The target is an OB domain-containing protein.

Target sequence: MVNEVKYQDFAYNIGKVVKIRGKVAKEIWQHMTTIINSHDNMEYFDMEENYQIVVYSKDLISRSGTVELTGELIKIEGKHKNPKSKIHDDFYEFQLIVDSWKEVEID

Starting nanobody, numbered sequentially along the chain: EVQLVESGGGLVQPGGSLTLSCAASGFTFRRYVMAWYRQAPGKKRELVAGINLNGVTDYMDSVKGRFTISRDNAKNSVYLQMNSLRAEDTAVYYCARHLSGGLDEDSVDHWGQGTLVTVSS

Predicted complex (target, then binder):
Amino acid sequence: MVNEVKYQDFAYNIGKVVKIRGKVAKEIWQHMTTIINSHDNMEYFDMEENYQIVVYSKDLISRSGTVELTGELIKIEGKHKNPKSKIHDDFYEFQLIVDSWKEVEID
Amino acid sequence: EVQLVESGGGLVQPGGSLTLSCAASGFTFRRYVMAWYRQAPGKKRELVAGINLNGVTDYMDSVKGRFTISRDNAKNSVYLQMNSLRAEDTAVYYCARHLSGGLDEDSVDHWGQGTLVTVSS
């Protein structure tokens, strides 16, 4: 069974297939991004007003209503700069490789 | 217009503490990676700490365990709590806004005016 998760629980679900709900974002936040060759559409997804996640899909989602995405939760980590640098980039984000999606009706 | 205004600098003895604040205005603060940089006399400006849009933090090695960066999105502010201060921490401290999801200095598009921290006996 694939469970819906909230963003607060992403750390416990790395590498798992999960469900998330939200809307395709119209405004882009400053995210880390990567290339997922098998899922070459990249979109921004608002789970809540205060949380946006990058999602990768085979087919552009591009819906205006509430959508449920099912996919693999991944952790994107920063790369170390020059080994002689005093700063390591320890930033990370959770992002989703989308397997499927559906529109969700809201009463 | 984008503004970043630092405050909280001053003179402190070794082992002391200070809290720096950076008040942001003119942009949607929530969406950006924010950072503190510092520049000591005669040295290049260096990244001290950063915090991304999700609250994930990173620090230069020499300040880990002593400094804490935090953000308050409701107040459009970023903070630097500095404990166990050393003479080597003496510098002008700058608030910075990054235009990327990481801490590459080339992605900084705005700097504050700076606030001076002096650690001296």
């Amino acid at each position: 069974m694939v469970n819906e998760v909230k963003y607060q629980d992403f750390a416990y679900n790395i590498g798992k297939v999960v469900k998330i709900r939200g809307k395709v974002a119209k405004e882009i936040w400053q995210h880390m991004t990567t290339i997922i060759n098998s899922h070459d559409n990249m979109e921004y997804f608002d789970m809540e007003e205060n949380y946006q996640i990058v999602v990768y899909s085979k087919d552009l989602i591009s819906r205006s209503g509430t959508v449920e995405l099912t996919g693999e939760l991944i952790k994107i980590e920063g790369k170390h700069k020059n080994p002689k640098s005093k700063i390591h980039d320890d930033f990370y984000e959770f992002q989703l490789i989308v397997d499927s999606w559906k529109e969700v009706e809201i009463d | 217009e984008v503004q970043l205004v630092e405050s909280g600098g001053g003179l402190v003895q070794p082992g002391g503490s200070l809290t720096l604040s950076c008040a942001a205005s003119g942009f949607t603060f929530r969406r950006y990676v924010m950072a503190w940089y510092r520049q000591a006399p005669g040295k290049k400006r260096e990244l001290v700490a950063g915090i991304n849009l999700n609250g994930v933090t990173d620090y230069m090695d020499s300040v880990k365990g002593r400094f804490t960066i935090s953000r308050d999105n409701a107040k459009n502010s970023v903070y630097l709590q500095m404990n166990s201060l050393r003479a080597e921490d003496t510098a002008v401290y700058y608030c910075a806004r990054h235009l990327s999801g990481g801490l590459d200095e080339d992605s900084v598009d705005h700097w504050g005016q700076g606030t001076l921290v002096t650690v001296s006996s």

All structures and binding outcomes here are computer predictions, not measurements.

## Design 1: Val56 to Ile, Leu103 to Pro

In the starting binder, Val56 of CDR2 lay against the target's Phe91 and Tyr92, and Leu103 of CDR3 also met Phe91. Swapping them to Ile and Pro, respectively, ranked far worse, so the start remained the current lead. The variant could not be placed reliably on the target. Proline may have bent CDR3 or cost it a hydrophobic contact, but the two swaps cannot be separated.

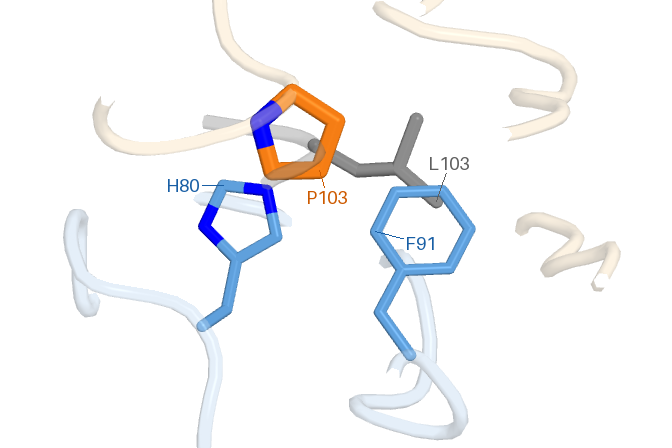
Leu103 to Pro near the target's His80 and Phe91, with the old side chain gray, the new one orange and target residues blue. These views use one predicted model apiece and draw its polar contacts as dashes; the discussion ignores those that don't recur across predictions.

## Design 2: Gly101 to Pro

Gly101 in CDR3 only grazed the target's Gln30, His31, Met32 and Phe91. With proline there, the design came out behind in the prediction. Its binding geometry was uncertain, though the loop may need the small size or backbone freedom of glycine.

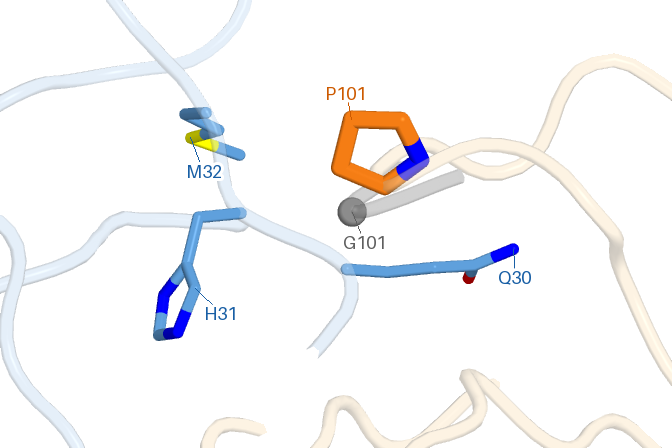
Gly101 to Pro beside the target's Gln30, His31 and Met32.

## Design 3: Leu53 to Pro

Leu53 in CDR2 rested on the target's Trp29. The calculation favored proline here, and this design became the current lead.

Pro53 kept the Trp29 contact. The backbones of the binder's Val33 and His98 gained hydrogen bonds to the target's Gln30. The binder's Asn54 also gained one to the target backbone at Gln52, while the binder's Asn52 lost its bond to the backbone of target Tyr92. Proline probably suited the flat indole surface while holding CDR2 in a shape that seated its neighbors better.

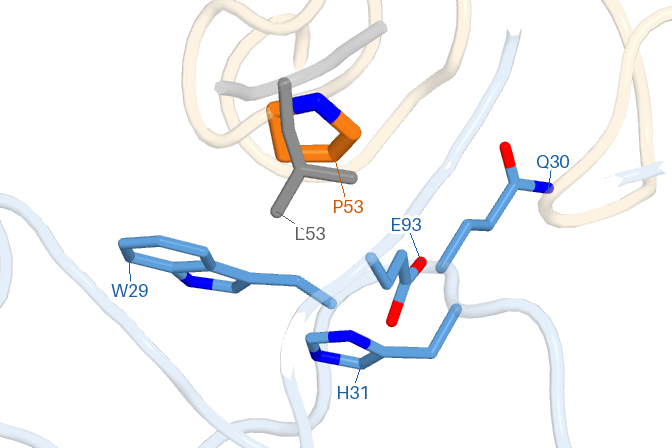
Leu53 to Pro with the target's Trp29, Gln30, His31 and Glu93.

## Design 4: Val56 to Trp

The binder's Val56, in contact with the target's Phe91 and Tyr92, was swapped to tryptophan. The result fell far behind the current lead in the prediction. Trp56 kept Tyr92 and reached the target's Phe94, but left Phe91. New contacts elsewhere, including a salt bridge from binder Glu46 to target Lys86, did not compensate. A compact side chain seems to fit better beside Phe91.

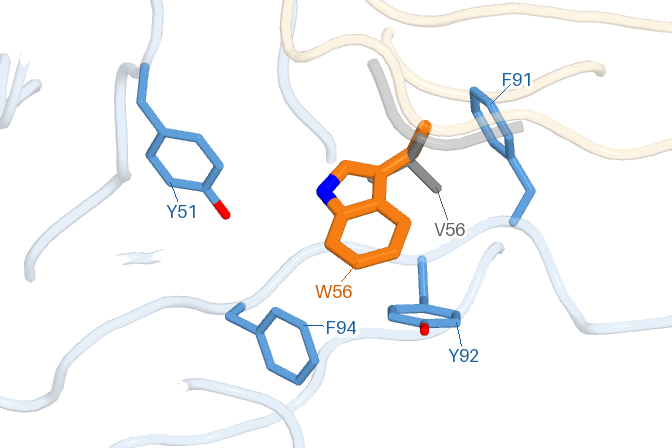
Val56 to Trp among the target's Tyr51, Phe91, Tyr92 and Phe94.

## Design 5: Asn54 to Met, Gly101 to Leu

Asn54 in CDR2 leaned on the target's Tyr51 and hydrogen-bonded to its Gln52 backbone, while Gly101 in CDR3 skimmed the surface. Replacing them with Met and Leu was strongly disfavored by the calculation. No dependable model of the complex emerged. A methionine side chain cannot replace that hydrogen bond, and leucine may have crowded CDR3, so either could have contributed.

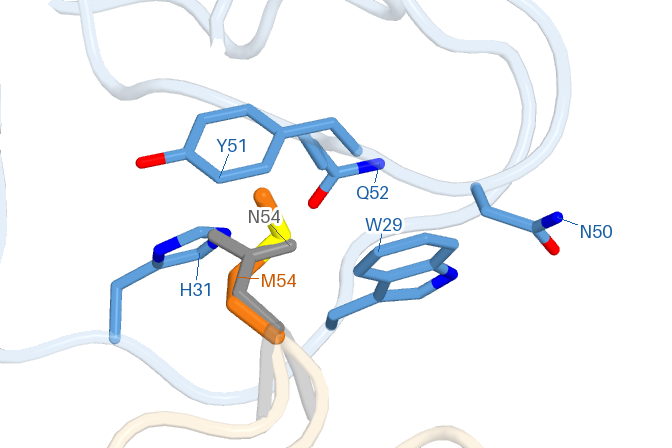
Asn54 to Met, laid onto the earlier design's pose, with the target's Trp29, His31, Asn50, Tyr51 and Gln52.

## Design 6: Asp58 to Gly, Gly102 to Phe

Asp58 in CDR2 sat against the target's His88, Asp90 and Phe91, its negative charge close to that of Asp90. Gly102 in CDR3 hardly reached the target's Met32 and Phe91. With Gly at 58 and Phe at 102, the design ranked better, and both swaps were carried forward.

Gly58 made only faint contact, while Phe102 settled onto Met32. Relief of charge repulsion and a new pairing of an aromatic ring with methionine are both plausible gains, but neither was tested alone.

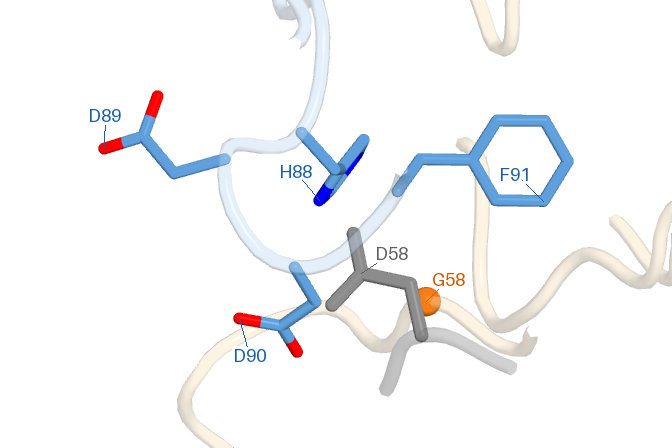
Asp58 to Gly facing the target's His88, Asp89, Asp90 and Phe91.

## Design 7: Pro53 to Gln, Leu103 to Phe

The binder's Pro53 touched the target's Trp29, and Leu103 in CDR3 touched the target's Phe91. Changing them to Gln and Phe put the design far behind in the prediction. Its placement was too uncertain to read contacts from. Glutamine may have relaxed the CDR2 shape that proline held, and the larger ring at 103 may have added to the cost.

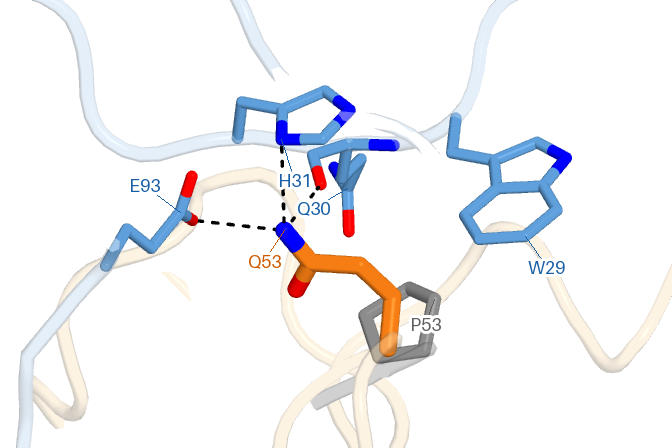
Pro53 to Gln near the target's Trp29, Gln30, His31 and Glu93.

## Design 8: Arg31 to Glu, Asn52 to Pro

Arg31 in CDR1 lay along the target's Trp29 and formed a salt bridge with its Glu27. Asn52 in CDR2 met the target's Phe91. The version with Glu31 and Pro52 ranked far worse.

Glu31 retained the Trp29 contact and a backbone hydrogen bond to the target's Gln30, but now put a negative charge beside Glu27. Pro52 still met Phe91. Turning attraction into repulsion is the more obvious explanation, although a cost from proline cannot be excluded.

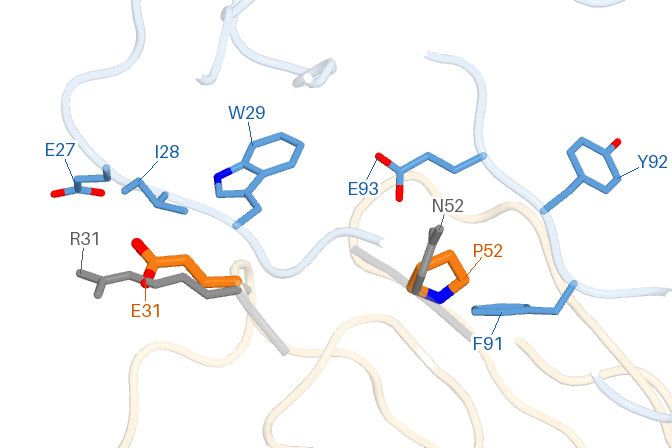
Arg31 to Glu and Asn52 to Pro with the target's Glu27, Ile28, Trp29, Phe91, Tyr92 and Glu93.

## Design 9: Tyr32 to Asn, Leu103 to Thr

Tyr32 in CDR1 covered the target's Gln30, and Leu103 in CDR3 bore on the target's Phe91. The calculation strongly disfavored swapping them to Asn and Thr. Asn32 scarcely reached Gln30, and Thr103 left Phe91 for a glancing contact with the target's His88. Both replacements were smaller and more polar, and probably left too little surface buried.

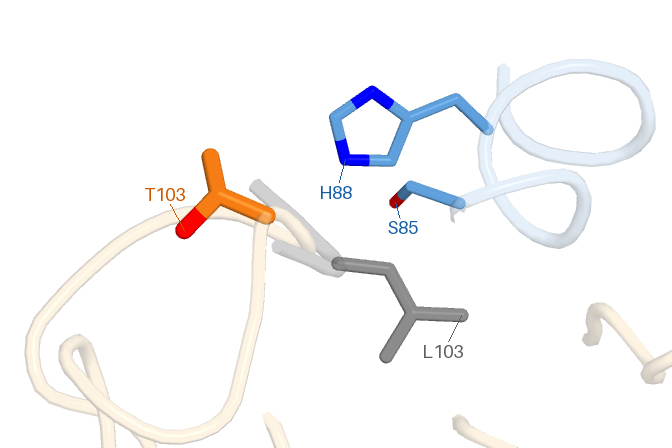
Leu103 to Thr, with the old binder laid onto the new pose, near the target's Ser85 and His88.

## Design 10: Gly101 to Leu

The binder's Gly101, which brushed the target's Gln30, His31, Met32 and Phe91, was swapped to leucine on its own. This ranked worse than the current lead.

Leu101 made real contact with His31, Met32 and Phe91, but the binder's Phe102 lost its hold on Met32. Filling this space apparently displaced a useful neighbor. Together with the proline result, that suggests glycine lets CDR3 fit as a whole.

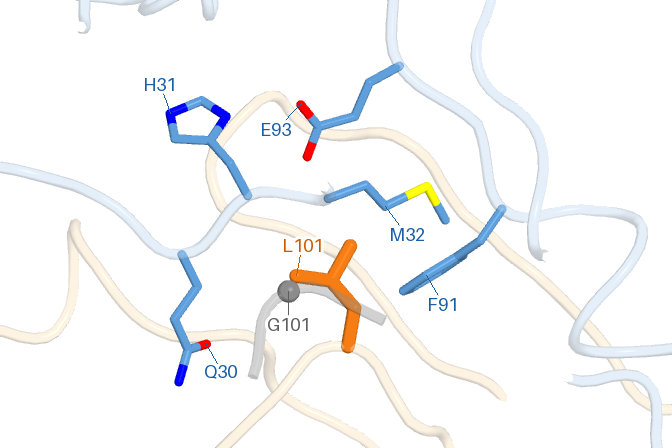
Gly101 to Leu among the target's Gln30, His31, Met32, Phe91 and Glu93.

## Design 11: Tyr32 to Phe, Leu99 to Asn

Both binder residues engaged the target's Gln30, Tyr32 by lying against it and Leu99 of CDR3 through a backbone hydrogen bond. With Phe32 and Asn99, the design came out ahead in the prediction and became the current lead.

Phe32 stayed on Gln30, suggesting that the tyrosine hydroxyl was dispensable, while Asn99 made only marginal contact. The contacts do not explain the gain.

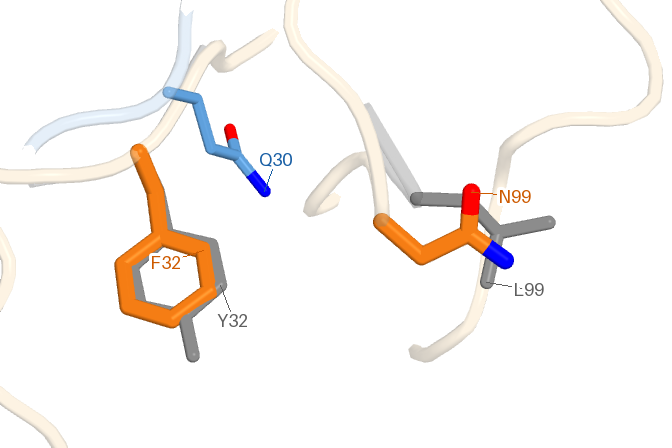
Tyr32 to Phe and Leu99 to Asn around the target's Gln30.

## Design 12: Leu103 to Phe

In the current lead, Leu103 nestled against the target's Ile87 and Phe91. Phenylalanine in its place was disfavored by the calculation. The ring touched the same residues, so no lost contact accounts for the drop. Branched leucine may simply match this hydrophobic patch better than a flat ring does.

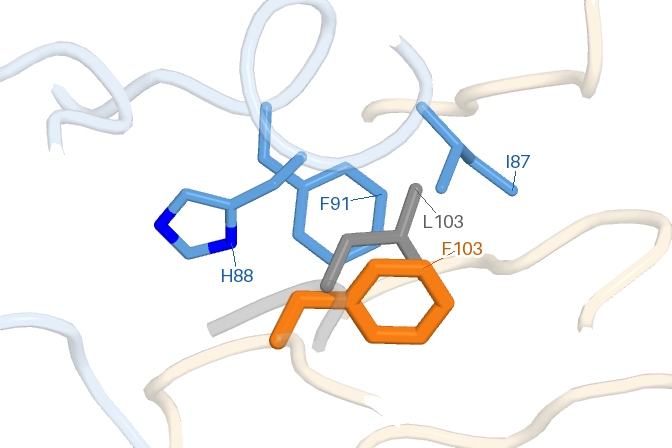
Leu103 to Phe beside the target's Ile87, His88 and Phe91.

## Design 13: Val56 to Ile, Phe102 to Pro

The binder's Val56 spanned the target's Phe91 and Tyr92, and Phe102 in CDR3 covered the target's Met32. Substituting Ile and Pro, respectively, ranked far worse.

Ile56 held only Tyr92, and Pro102 had no consistent contact with the target. Hydrophobic contact was thus lost in both loops, which likely outweighed new backbone hydrogen bonds from the binder's Tyr59 and Asn99 to the target's Asp90 and Gln30.

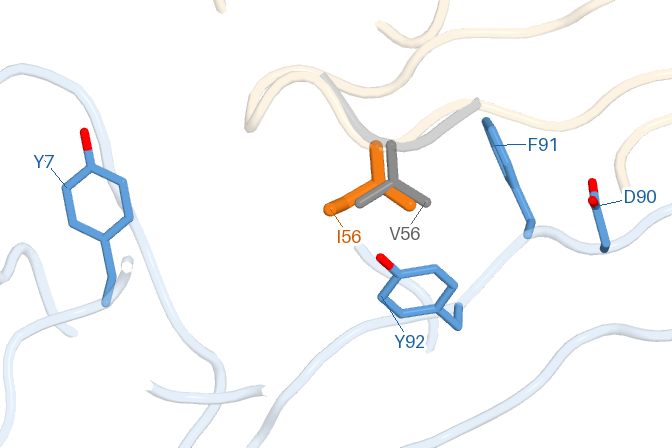
Val56 to Ile with the target's Tyr7, Asp90, Phe91 and Tyr92.

## Design 14: Val56 to Ile, Leu103 to Trp

The binder's Val56 and Leu103 shared the target's Phe91, and also touched its Tyr92 and Ile87, respectively. With Ile56 and Trp103, the design came out behind in the prediction.

Ile56 again lost Phe91, while Trp103 kept Phe91 but gave up Ile87. The binder's Asn52 also came off Phe91 as framework Leu47 moved onto it. The extra bulk seems to have rearranged the fit around that ring.

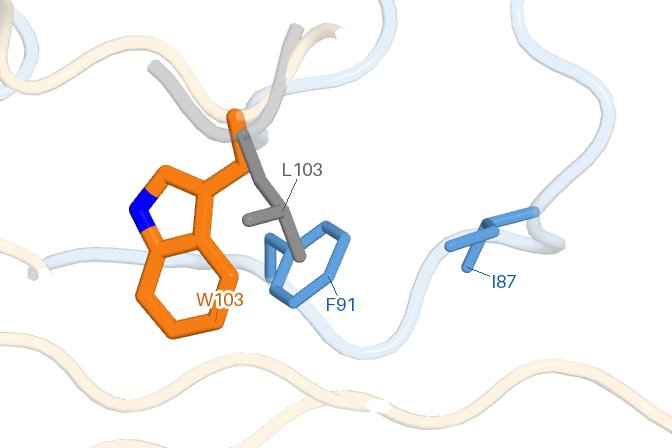
Leu103 to Trp next to the target's Ile87 and Phe91.

## Design 15: Phe32 to Gln, Val33 to His

In CDR1, Phe32 lay on the target's Gln30, while Val33 bonded to Gln30 through its backbone and touched the target's Phe91. Swapping the pair to Gln and His was heavily disfavored by the calculation.

Gln32 hydrogen-bonded to Gln30, His33 kept valine's contacts, and further bonds appeared elsewhere, so the contacts alone do not explain so large a drop. Burying polar groups in place of nonpolar ones may have cost more than the new bonds returned.

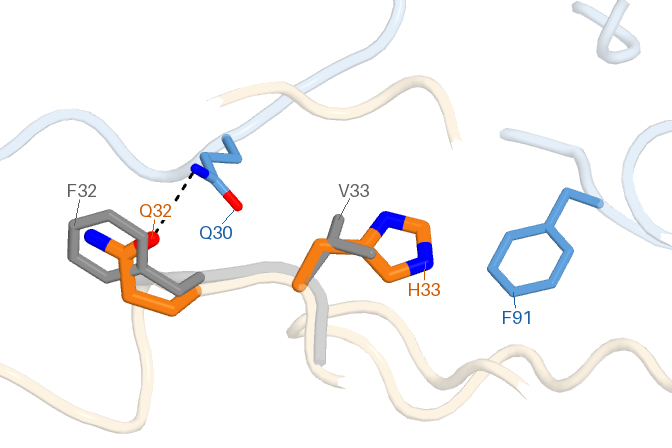
Phe32 to Gln and Val33 to His with the target's Gln30 and Phe91.

## Design 16: Arg30 to Gln, Leu103 to Ser

Arg30 in CDR1 rested on the target's Trp29 and hydrogen-bonded to its Asn50 backbone. The binder's Leu103 met the target's Ile87 and Phe91. Changing them to Gln and Ser left the design far behind in the prediction.

Gln30 of the binder made no lasting contact, and neighboring Arg31 no longer lay against the target's Glu27. Ser103 traded its hydrophobic contacts for a backbone hydrogen bond to the target's Ser85. Both loops probably lost an anchor.

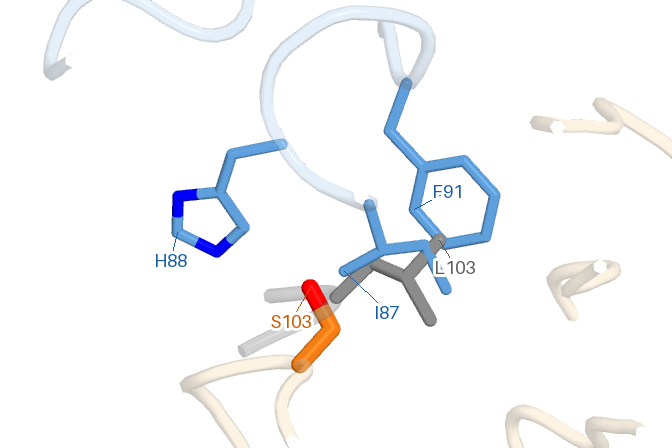
Leu103 to Ser near the target's Ile87, His88 and Phe91.

## The overall best and what the predictions favor

Design 11 finished best and ranked far better than the start, with a confidently predicted interface. It carried Tyr32 to Phe, Leu53 to Pro, Asp58 to Gly, Leu99 to Asn and Gly102 to Phe.

Final sequence: EVQLVESGGGLVQPGGSLTLSCAASGFTFRRFVMAWYRQAPGKKRELVAGINPNGVTGYMDSVKGRFTISRDNAKNSVYLQMNSLRAEDTAVYYCARHNSGFLDEDSVDHWGQGTLVTVSS

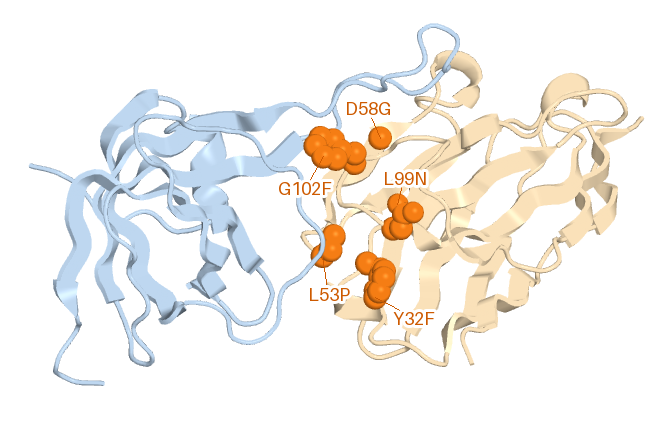
The final complex, with the target pale blue, the binder pale orange and side chains that differ from the start as orange spheres.

The predictions favor a binder that grips two target loops. Along the target's Glu27 to Met32, they favor binder arginines at 30 and 31 and proline at 53 around Trp29, plus phenylalanines at 32 and 102 against Gln30 and Met32. The binder's Asn54 adds a hydrogen bond to the nearby target backbone.

Around the target's Ile87 and Phe91, they favor modest aliphatic side chains: the binder's Val33, Val56 and Leu103, supported by framework Leu47 and Met60. The target's Asp90 pairs with the binder's Lys64, with no acid needed at binder position 58.

On the binder, the calculation argues against acidic residues facing the target's Glu27 or Asp90, extra bulk at 56 or 103, replacing Gly101, and polar side chains at 32, 33 or 103. Only the preferences at 53, 56, 101 and 103 were tested by single swaps, so the rest are less certain.